User: The target is a DUF1465 family protein from Sandarakinorhabdus, and the site is a mostly helical surface with a little loop at its edges. The binder is a nanobody.

Target sequence: MAARGRKPKRVLPLRAHLDALYHDTIAVSEAARRWFDGPGRLWSEELPPPQRLAVSMEALGVTTRLLGVMNWLLHPAHDGEVKALQPIDCPEPPPLPADHPLLATEGGPIAMASRQALARAHQLIRDNGDTP

Starting nanobody: QLQLVESGGGLVQAGGSLRLSCTASGFARLMGWFRQGPGKEREFVASINLIDGSANYADSVKGRFTISRDNAKNTLYLQMNSLKSEDTAVYYCAAGQYSYGYDLTNPSEVEYWGKGTRVTVSS

Predicted starting complex, target first:
Amino acid sequence: MAARGRKPKRVLPLRAHLDALYHDTIAVSEAARRWFDGPGRLWSEELPPPQRLAVSMEALGVTTRLLGVMNWLLHPAHDGEVKALQPIDCPEPPPLPADHPLLATEGGPIAMASRQALARAHQLIRDNGDTP
Amino acid sequence: QLQLVESGGGLVQAGGSLRLSCTASGFARLMGWFRQGPGKEREFVASINLIDGSANYADSVKGRFTISRDNAKNTLYLQMNSLKSEDTAVYYCAAGQYSYGYDLTNPSEVEYWGKGTRVTVSS
Repeated sequence: MAARGRKPKRVLPLRAHLDALYHDTIAVSEAARRWFDGPGRLWSEELPPPQRLAVSMEALGVTTRLLGVMNWLLHPAHDGEVKALQPIDCPEPPPLPADHPLLATEGGPIAMASRQALARAHQLIRDNGDTP
Repeated sequence: QLQLVESGGGLVQAGGSLRLSCTASGFARLMGWFRQGPGKEREFVASINLIDGSANYADSVKGRFTISRDNAKNTLYLQMNSLKSEDTAVYYCAAGQYSYGYDLTNPSEVEYWGKGTRVTVSS
């Protein structure tokens, strides 16, 4: 077994990565809507103002990242057989502080999944976007 | 670079209970547990989708084991009740970054493994 608990990843075709990211991004988008428009809204209204602002900013960030990834995935150059991945016009955010209020809630995994989706898009571009 | 650190293994009498923990260094969409008994291949035990909370269990542990998580601690748990000698194994925490088309029930879906924690069930 690999030390430190890792082994080489299985190689998947680029199309399979894009399809997985597309469906995962839709799932995160639906989870974000349910949480931030429902229990998360009620929960955040009880926070002190600085914490409520921090949560609102991350909620906006979640939406922005998911829309950025979806726009990128839906680029016409990414239909069918992909010859070159387009750049993504959505910068990666700084890490959340370890004490961010969302991290103790069901909103925490949602926020982190949105960040992972964007990071995965950047990784795919690095791994597949260069033409030698 | 996702690191997984298991704890909670040990020696327990048949019929007893034990709780395993796995702390992750980052976020994964799927996490779970596999085990490898003496002279056996590594086999699936339980998995959970960390976005929707859906869980899967091997038939051999269903009703006795419960997978759960603590979001604040980024920690996965396996509560093992009604332990049998057949449960003796090294238990491995497992994680995958993809969720579409996967449920982490096959070792080939695992991107990251922990080092394992030994569970021995004595008769």

How do they meet?

Expert: Every structure and outcome here is a computed prediction, unconfirmed by measurement. Numbering runs sequentially along each chain, without an antibody scheme.

The binder's F27 lies against target P109, M112, A113 and Q116, with binder I51 on A113 and N71 on P109. Binder R29 forms a salt bridge with target D24, to which S99 and the Y100 backbone hydrogen-bond. Binder Y98 rests on target H17, A20 and R120. Each round alters the baseline, the best design so far.

User: What do Y98R and Y100L do together?

Expert: The variant is predicted to bind far worse. Y98 hydrogen-bonds to target H17, and Y100 covers target A20 and H23. With both rings replaced, the nanobody has no reliable placement, and neither change can be blamed separately.

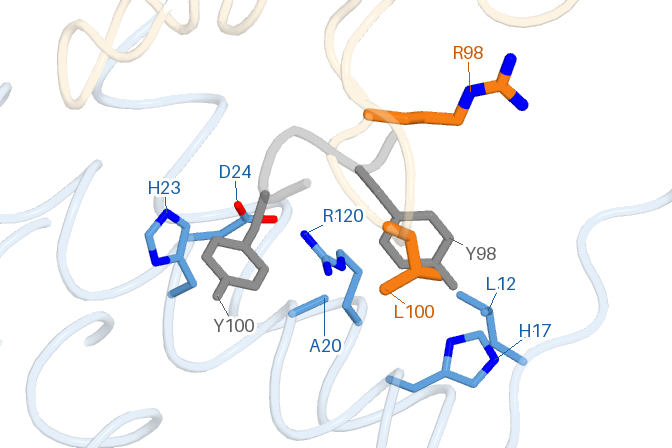
Y98R and Y100L near target H17, A20, H23 and R120, with old side chains gray, new ones orange and target residues blue. The close-ups each come from a single predicted structure, whose polar contacts are dashed; the text counts only contacts that most of the models share.

User: And S99K?

Expert: It is expected to reduce affinity sharply. Serine hydrogen-bonds to target D24 through both backbone and side chain. Lysine might seem a natural partner for that acid, but no dependable complex emerges. The spot probably needs a short donor.

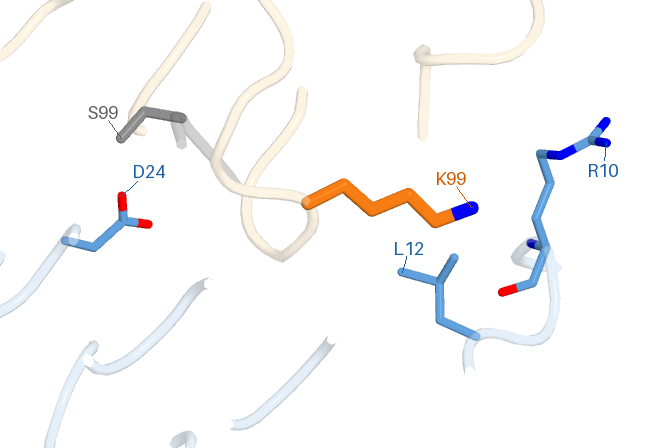
S99K, laid onto the earlier pose, near target R10, L12 and D24.

User: What about L50D?

Expert: That design is much less likely to bind, by the model. Leucine only grazes target P109, yet with aspartate the binding position becomes uncertain. So small a contact hardly explains this, though a charge may be costly beside nonpolar surface.

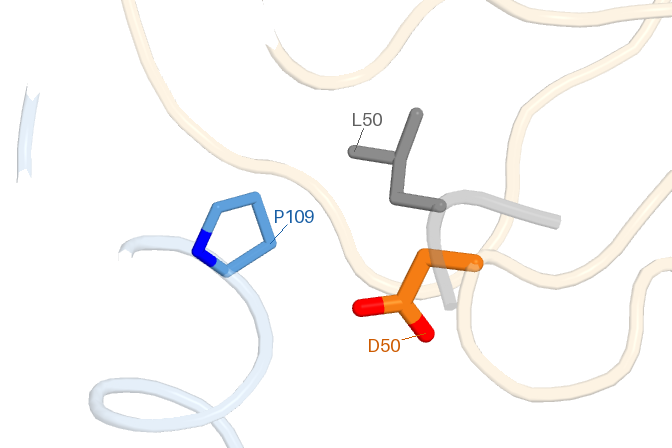
L50D beside target P109.

User: How does F27E with Q97N fare?

Expert: Predicted binding is far worse. F27 spans the target patch from P109 to Q116, whereas Q97 just brushes target D24 and Q116. The variant finds no convincing pose. Putting a charge on a largely nonpolar patch is the likelier cause, but the round does not separate the changes.

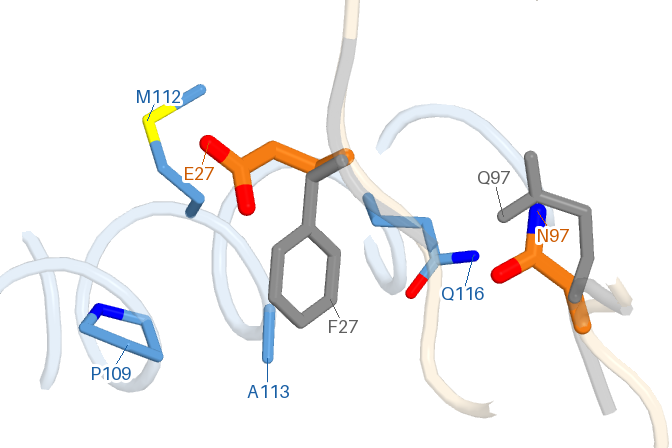
F27E and Q97N, laid onto the earlier pose, with target P109, M112, A113 and Q116.

User: And Y100V with S108D?

Expert: The pair is expected to reduce affinity. Valine lacks the ring that lies on target A20 and H23, while S108 has no stable target contact to lose. The new complex is too uncertain for its contacts to be read.

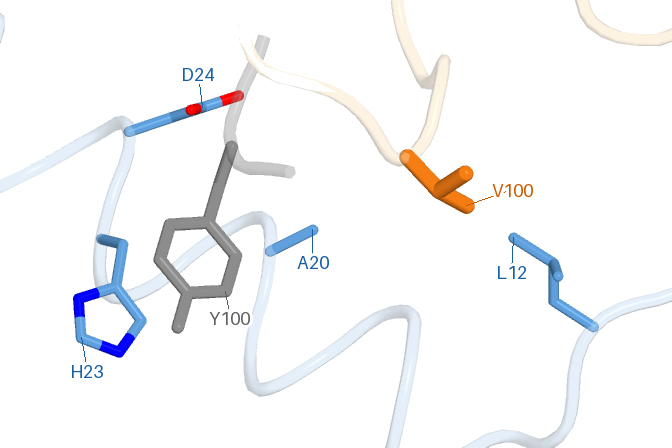
Y100V, laid onto the earlier pose, near target A20, H23 and D24.

User: What happens with I51F?

Expert: The model makes binding much less likely. Isoleucine fits against target A113, and with phenylalanine there is no trustworthy placement. Both are hydrophobic, so the ring may simply be too bulky.

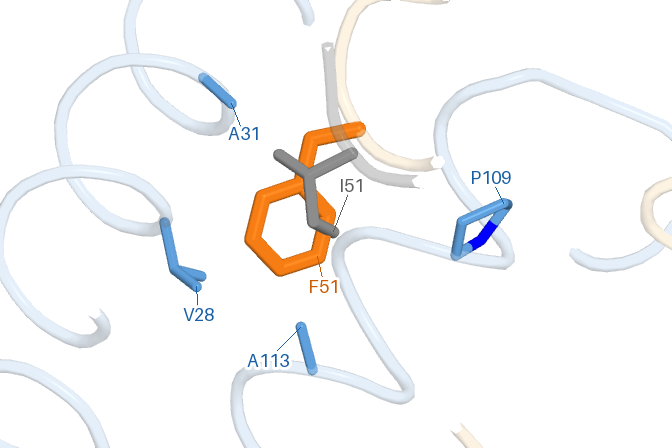
I51F among target V28, A31, P109 and A113.

User: What about S108D alone?

Expert: It is predicted to bind better, and becomes the baseline. Neither residue touches the target steadily, although binder Y98 gains packing on target L21. Longer-range attraction to the target's basic stretch around K9 is one possible reason. The result also points to Y100V as the trouble in the earlier pair.

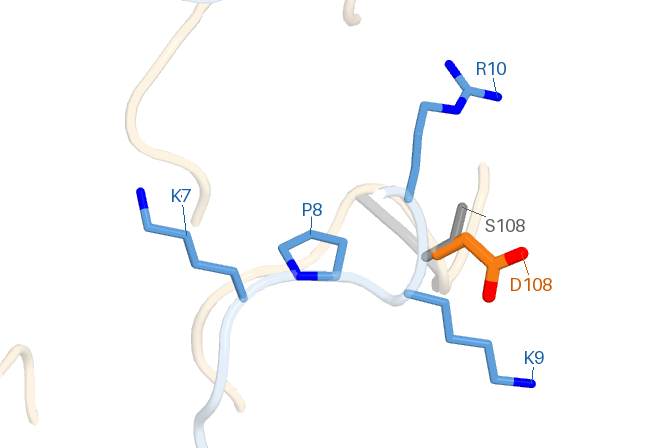
S108D with target K7, P8, K9 and R10.

User: On that baseline, what does Y100D do?

Expert: It is expected to reduce affinity, so tyrosine stays. Aspartate trades contacts with target A20, H23 and D24 for a hydrogen bond to H17 and a salt bridge with R120. The nanobody moves, losing hydrogen bonds from its R29, Q97 and Y98 to target D24, Q116 and H17, respectively. Those losses may outweigh the gain.

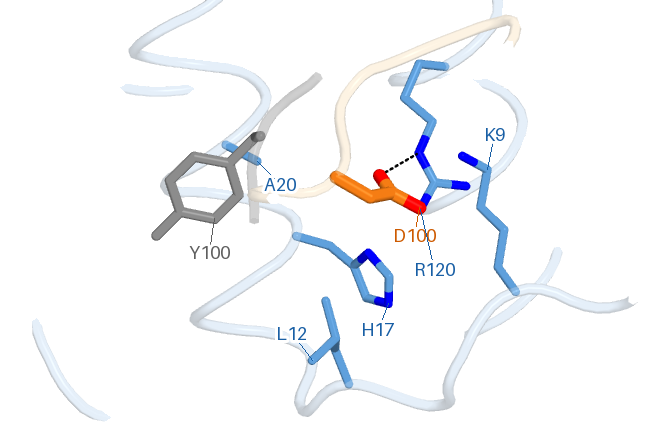
Y100D, with the old binder laid onto the new pose, near target H17, A20 and R120.

User: And R29Q with E111D?

Expert: This design is more likely to bind, by the model, and both changes carry forward. Glutamine keeps a hydrogen bond to target Q116 but gives up arginine's contacts with D24, including the salt bridge. Binder position 111 has no steady contact before or after. In the shifted pose, the F27 backbone bonds to target Q116, while Q97 loses its bonds there and Y98 leaves target L21. Neither change can take the credit alone.

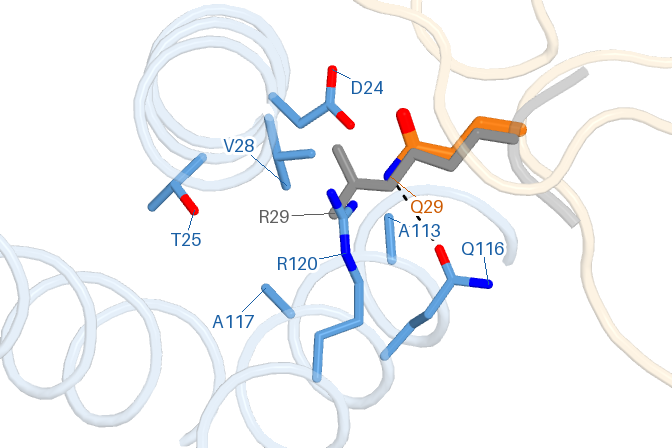
R29Q near target D24, A113 and Q116.

User: What does Y100D do in this background?

Expert: Here it is expected to enhance affinity, and it joins the baseline. Aspartate again pairs with target R120, but now retains the packing on A20 and the backbone bond to D24, despite that acid's like charge. As the pose adjusts, binder Y98 leaves target H17 and gains Q116, and S99 loses its backbone bond to target D24. The preceding changes apparently let the salt bridge form at lower cost.

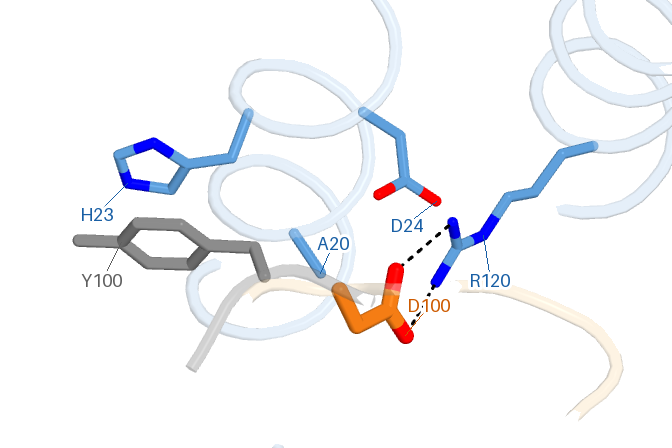
Y100D with target A20, H23, D24 and R120.

User: How about L50W?

Expert: It is predicted to bind worse. Tryptophan loses leucine's light touch on target P109, and the nanobody shifts. Binder Y102 reaches target K9, but D100 moves away from target D24 and loses its backbone bond. The larger ring seems to disturb the fit without gripping anything itself.

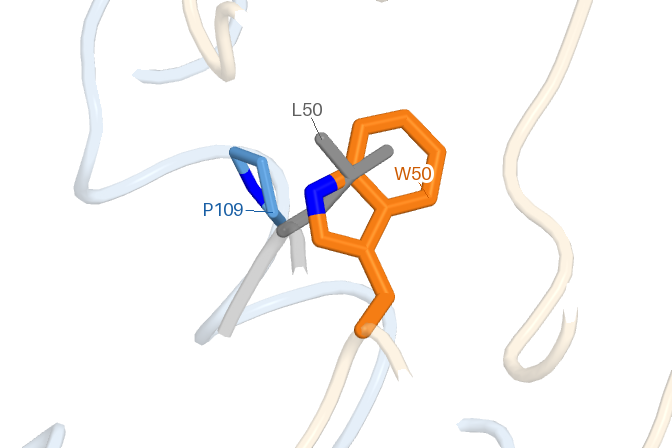
L50W and target P109.

User: And N106S?

Expert: Predicted affinity is about the same, so the baseline stands. Neither side chain holds a target contact, which may explain the indifference, although the pose moves and binder N71 stops packing against target T105.

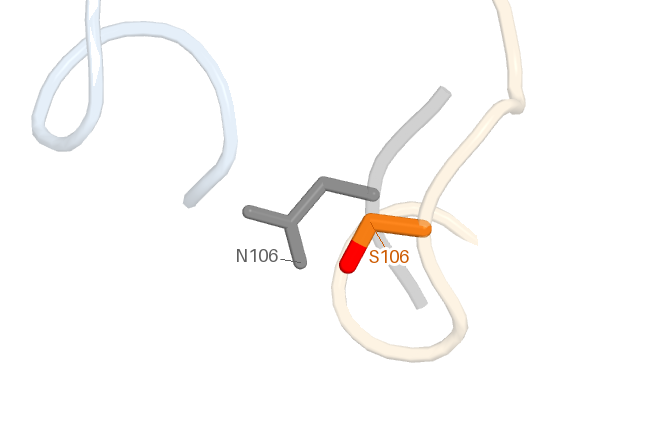
N106S, with no target residue near enough to draw.

User: What does Y98F do?

Expert: It is expected to reduce affinity greatly. Either ring lies on target Q116 and R120, but the pose changes. Binder Q29 loses its bond to target Q116, N71 loses its bond to the target T105 backbone, and I51 slides from target A113 to D24, while D100 bonds to target H17. The tyrosine hydroxyl has no evident target partner in the baseline, so its contacts do not explain the rearrangement.

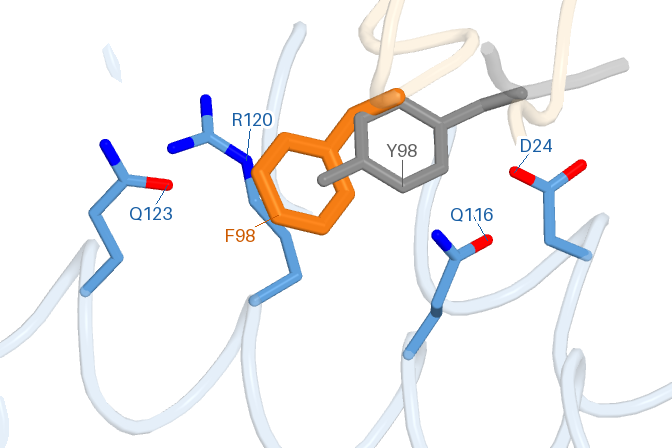
Y98F near target D24, Q116, R120 and Q123.

User: What about F27P?

Expert: Binding is less likely, by the model. Proline keeps target M112 but loses P109, A113 and Q116, presumably because its small ring cannot span the patch.

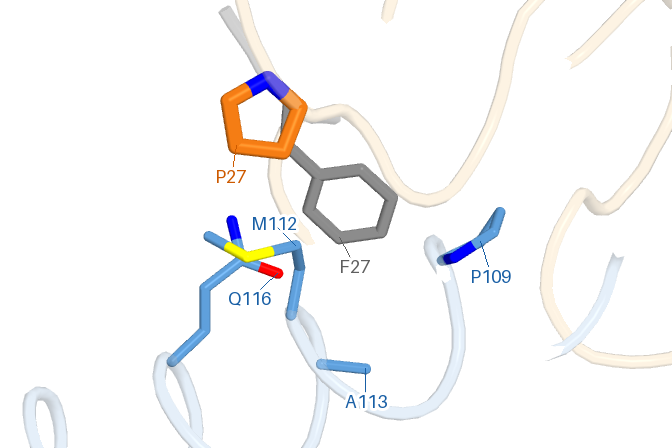
F27P against target P109, M112, A113 and Q116.

User: And I51V?

Expert: It is predicted to bind better, and is kept. Valine stays on target V28 and releases A113, while the pose shifts and binder L50 settles onto target P109. Together with I51F, this suggests a tight space that suits a smaller hydrophobic residue.

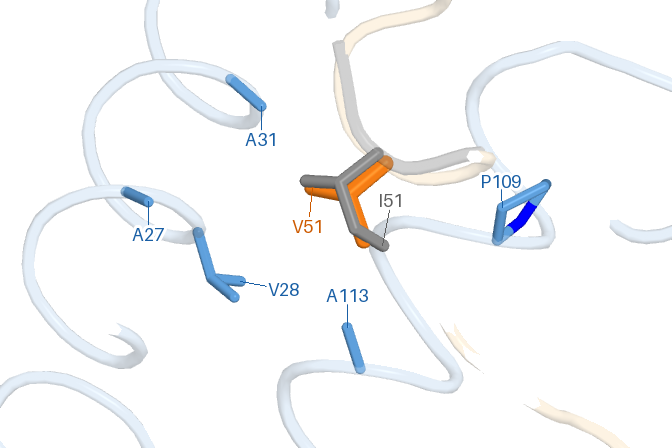
I51V among target V28, A31, P109 and A113.

User: Which design is best overall?

Expert: The one carrying R29Q, I51V, Y100D, S108D and E111D. It is predicted to bind far better than the start, with a confidently modelled interface.

Its sequence: QLQLVESGGGLVQAGGSLRLSCTASGFAQLMGWFRQGPGKEREFVASINLVDGSANYADSVKGRFTISRDNAKNTLYLQMNSLKSEDTAVYYCAAGQYSDGYDLTNPDEVDYWGKGTRVTVSS

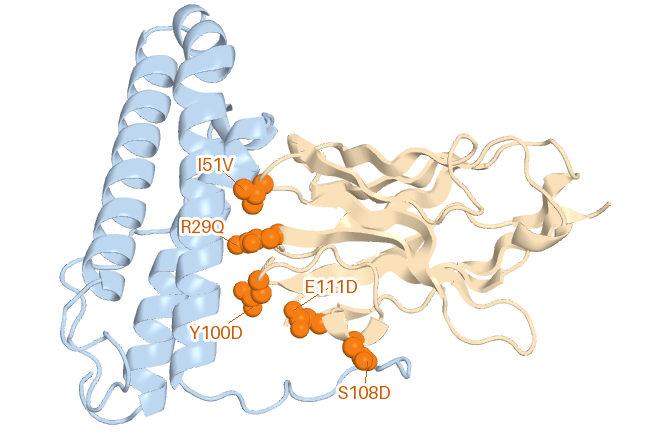
The whole final complex, with the target pale blue, the binder pale orange and side chains that differ from the start as orange spheres.

User: So what does this target want from a binder?

Expert: The predictions favor a broad hydrophobic ring at binder position 27, covering target P109, M112, A113 and Q116, and tyrosine at 98 against target Q116 and R120. Target Q116 is a hydrogen-bonding hub for binder Q29 and the backbones of F27 and Q97. Modest aliphatic residues suit the neighboring surface, with L50 on target P109 and V51 on target V28, while binder N71 bonds to the target T105 backbone.

They also favor acids toward the target's basic residues. D100 pairs with target R120, though it helps only once R29Q and E111D are present. D111 pairs with target K9 in the final model, without a separate test, and D108 helps with no steady contact.

The predictions argue against bulky rings at 50 or 51, aspartate at 50, lysine at 99, proline at 27 and removing the hydroxyl at 98.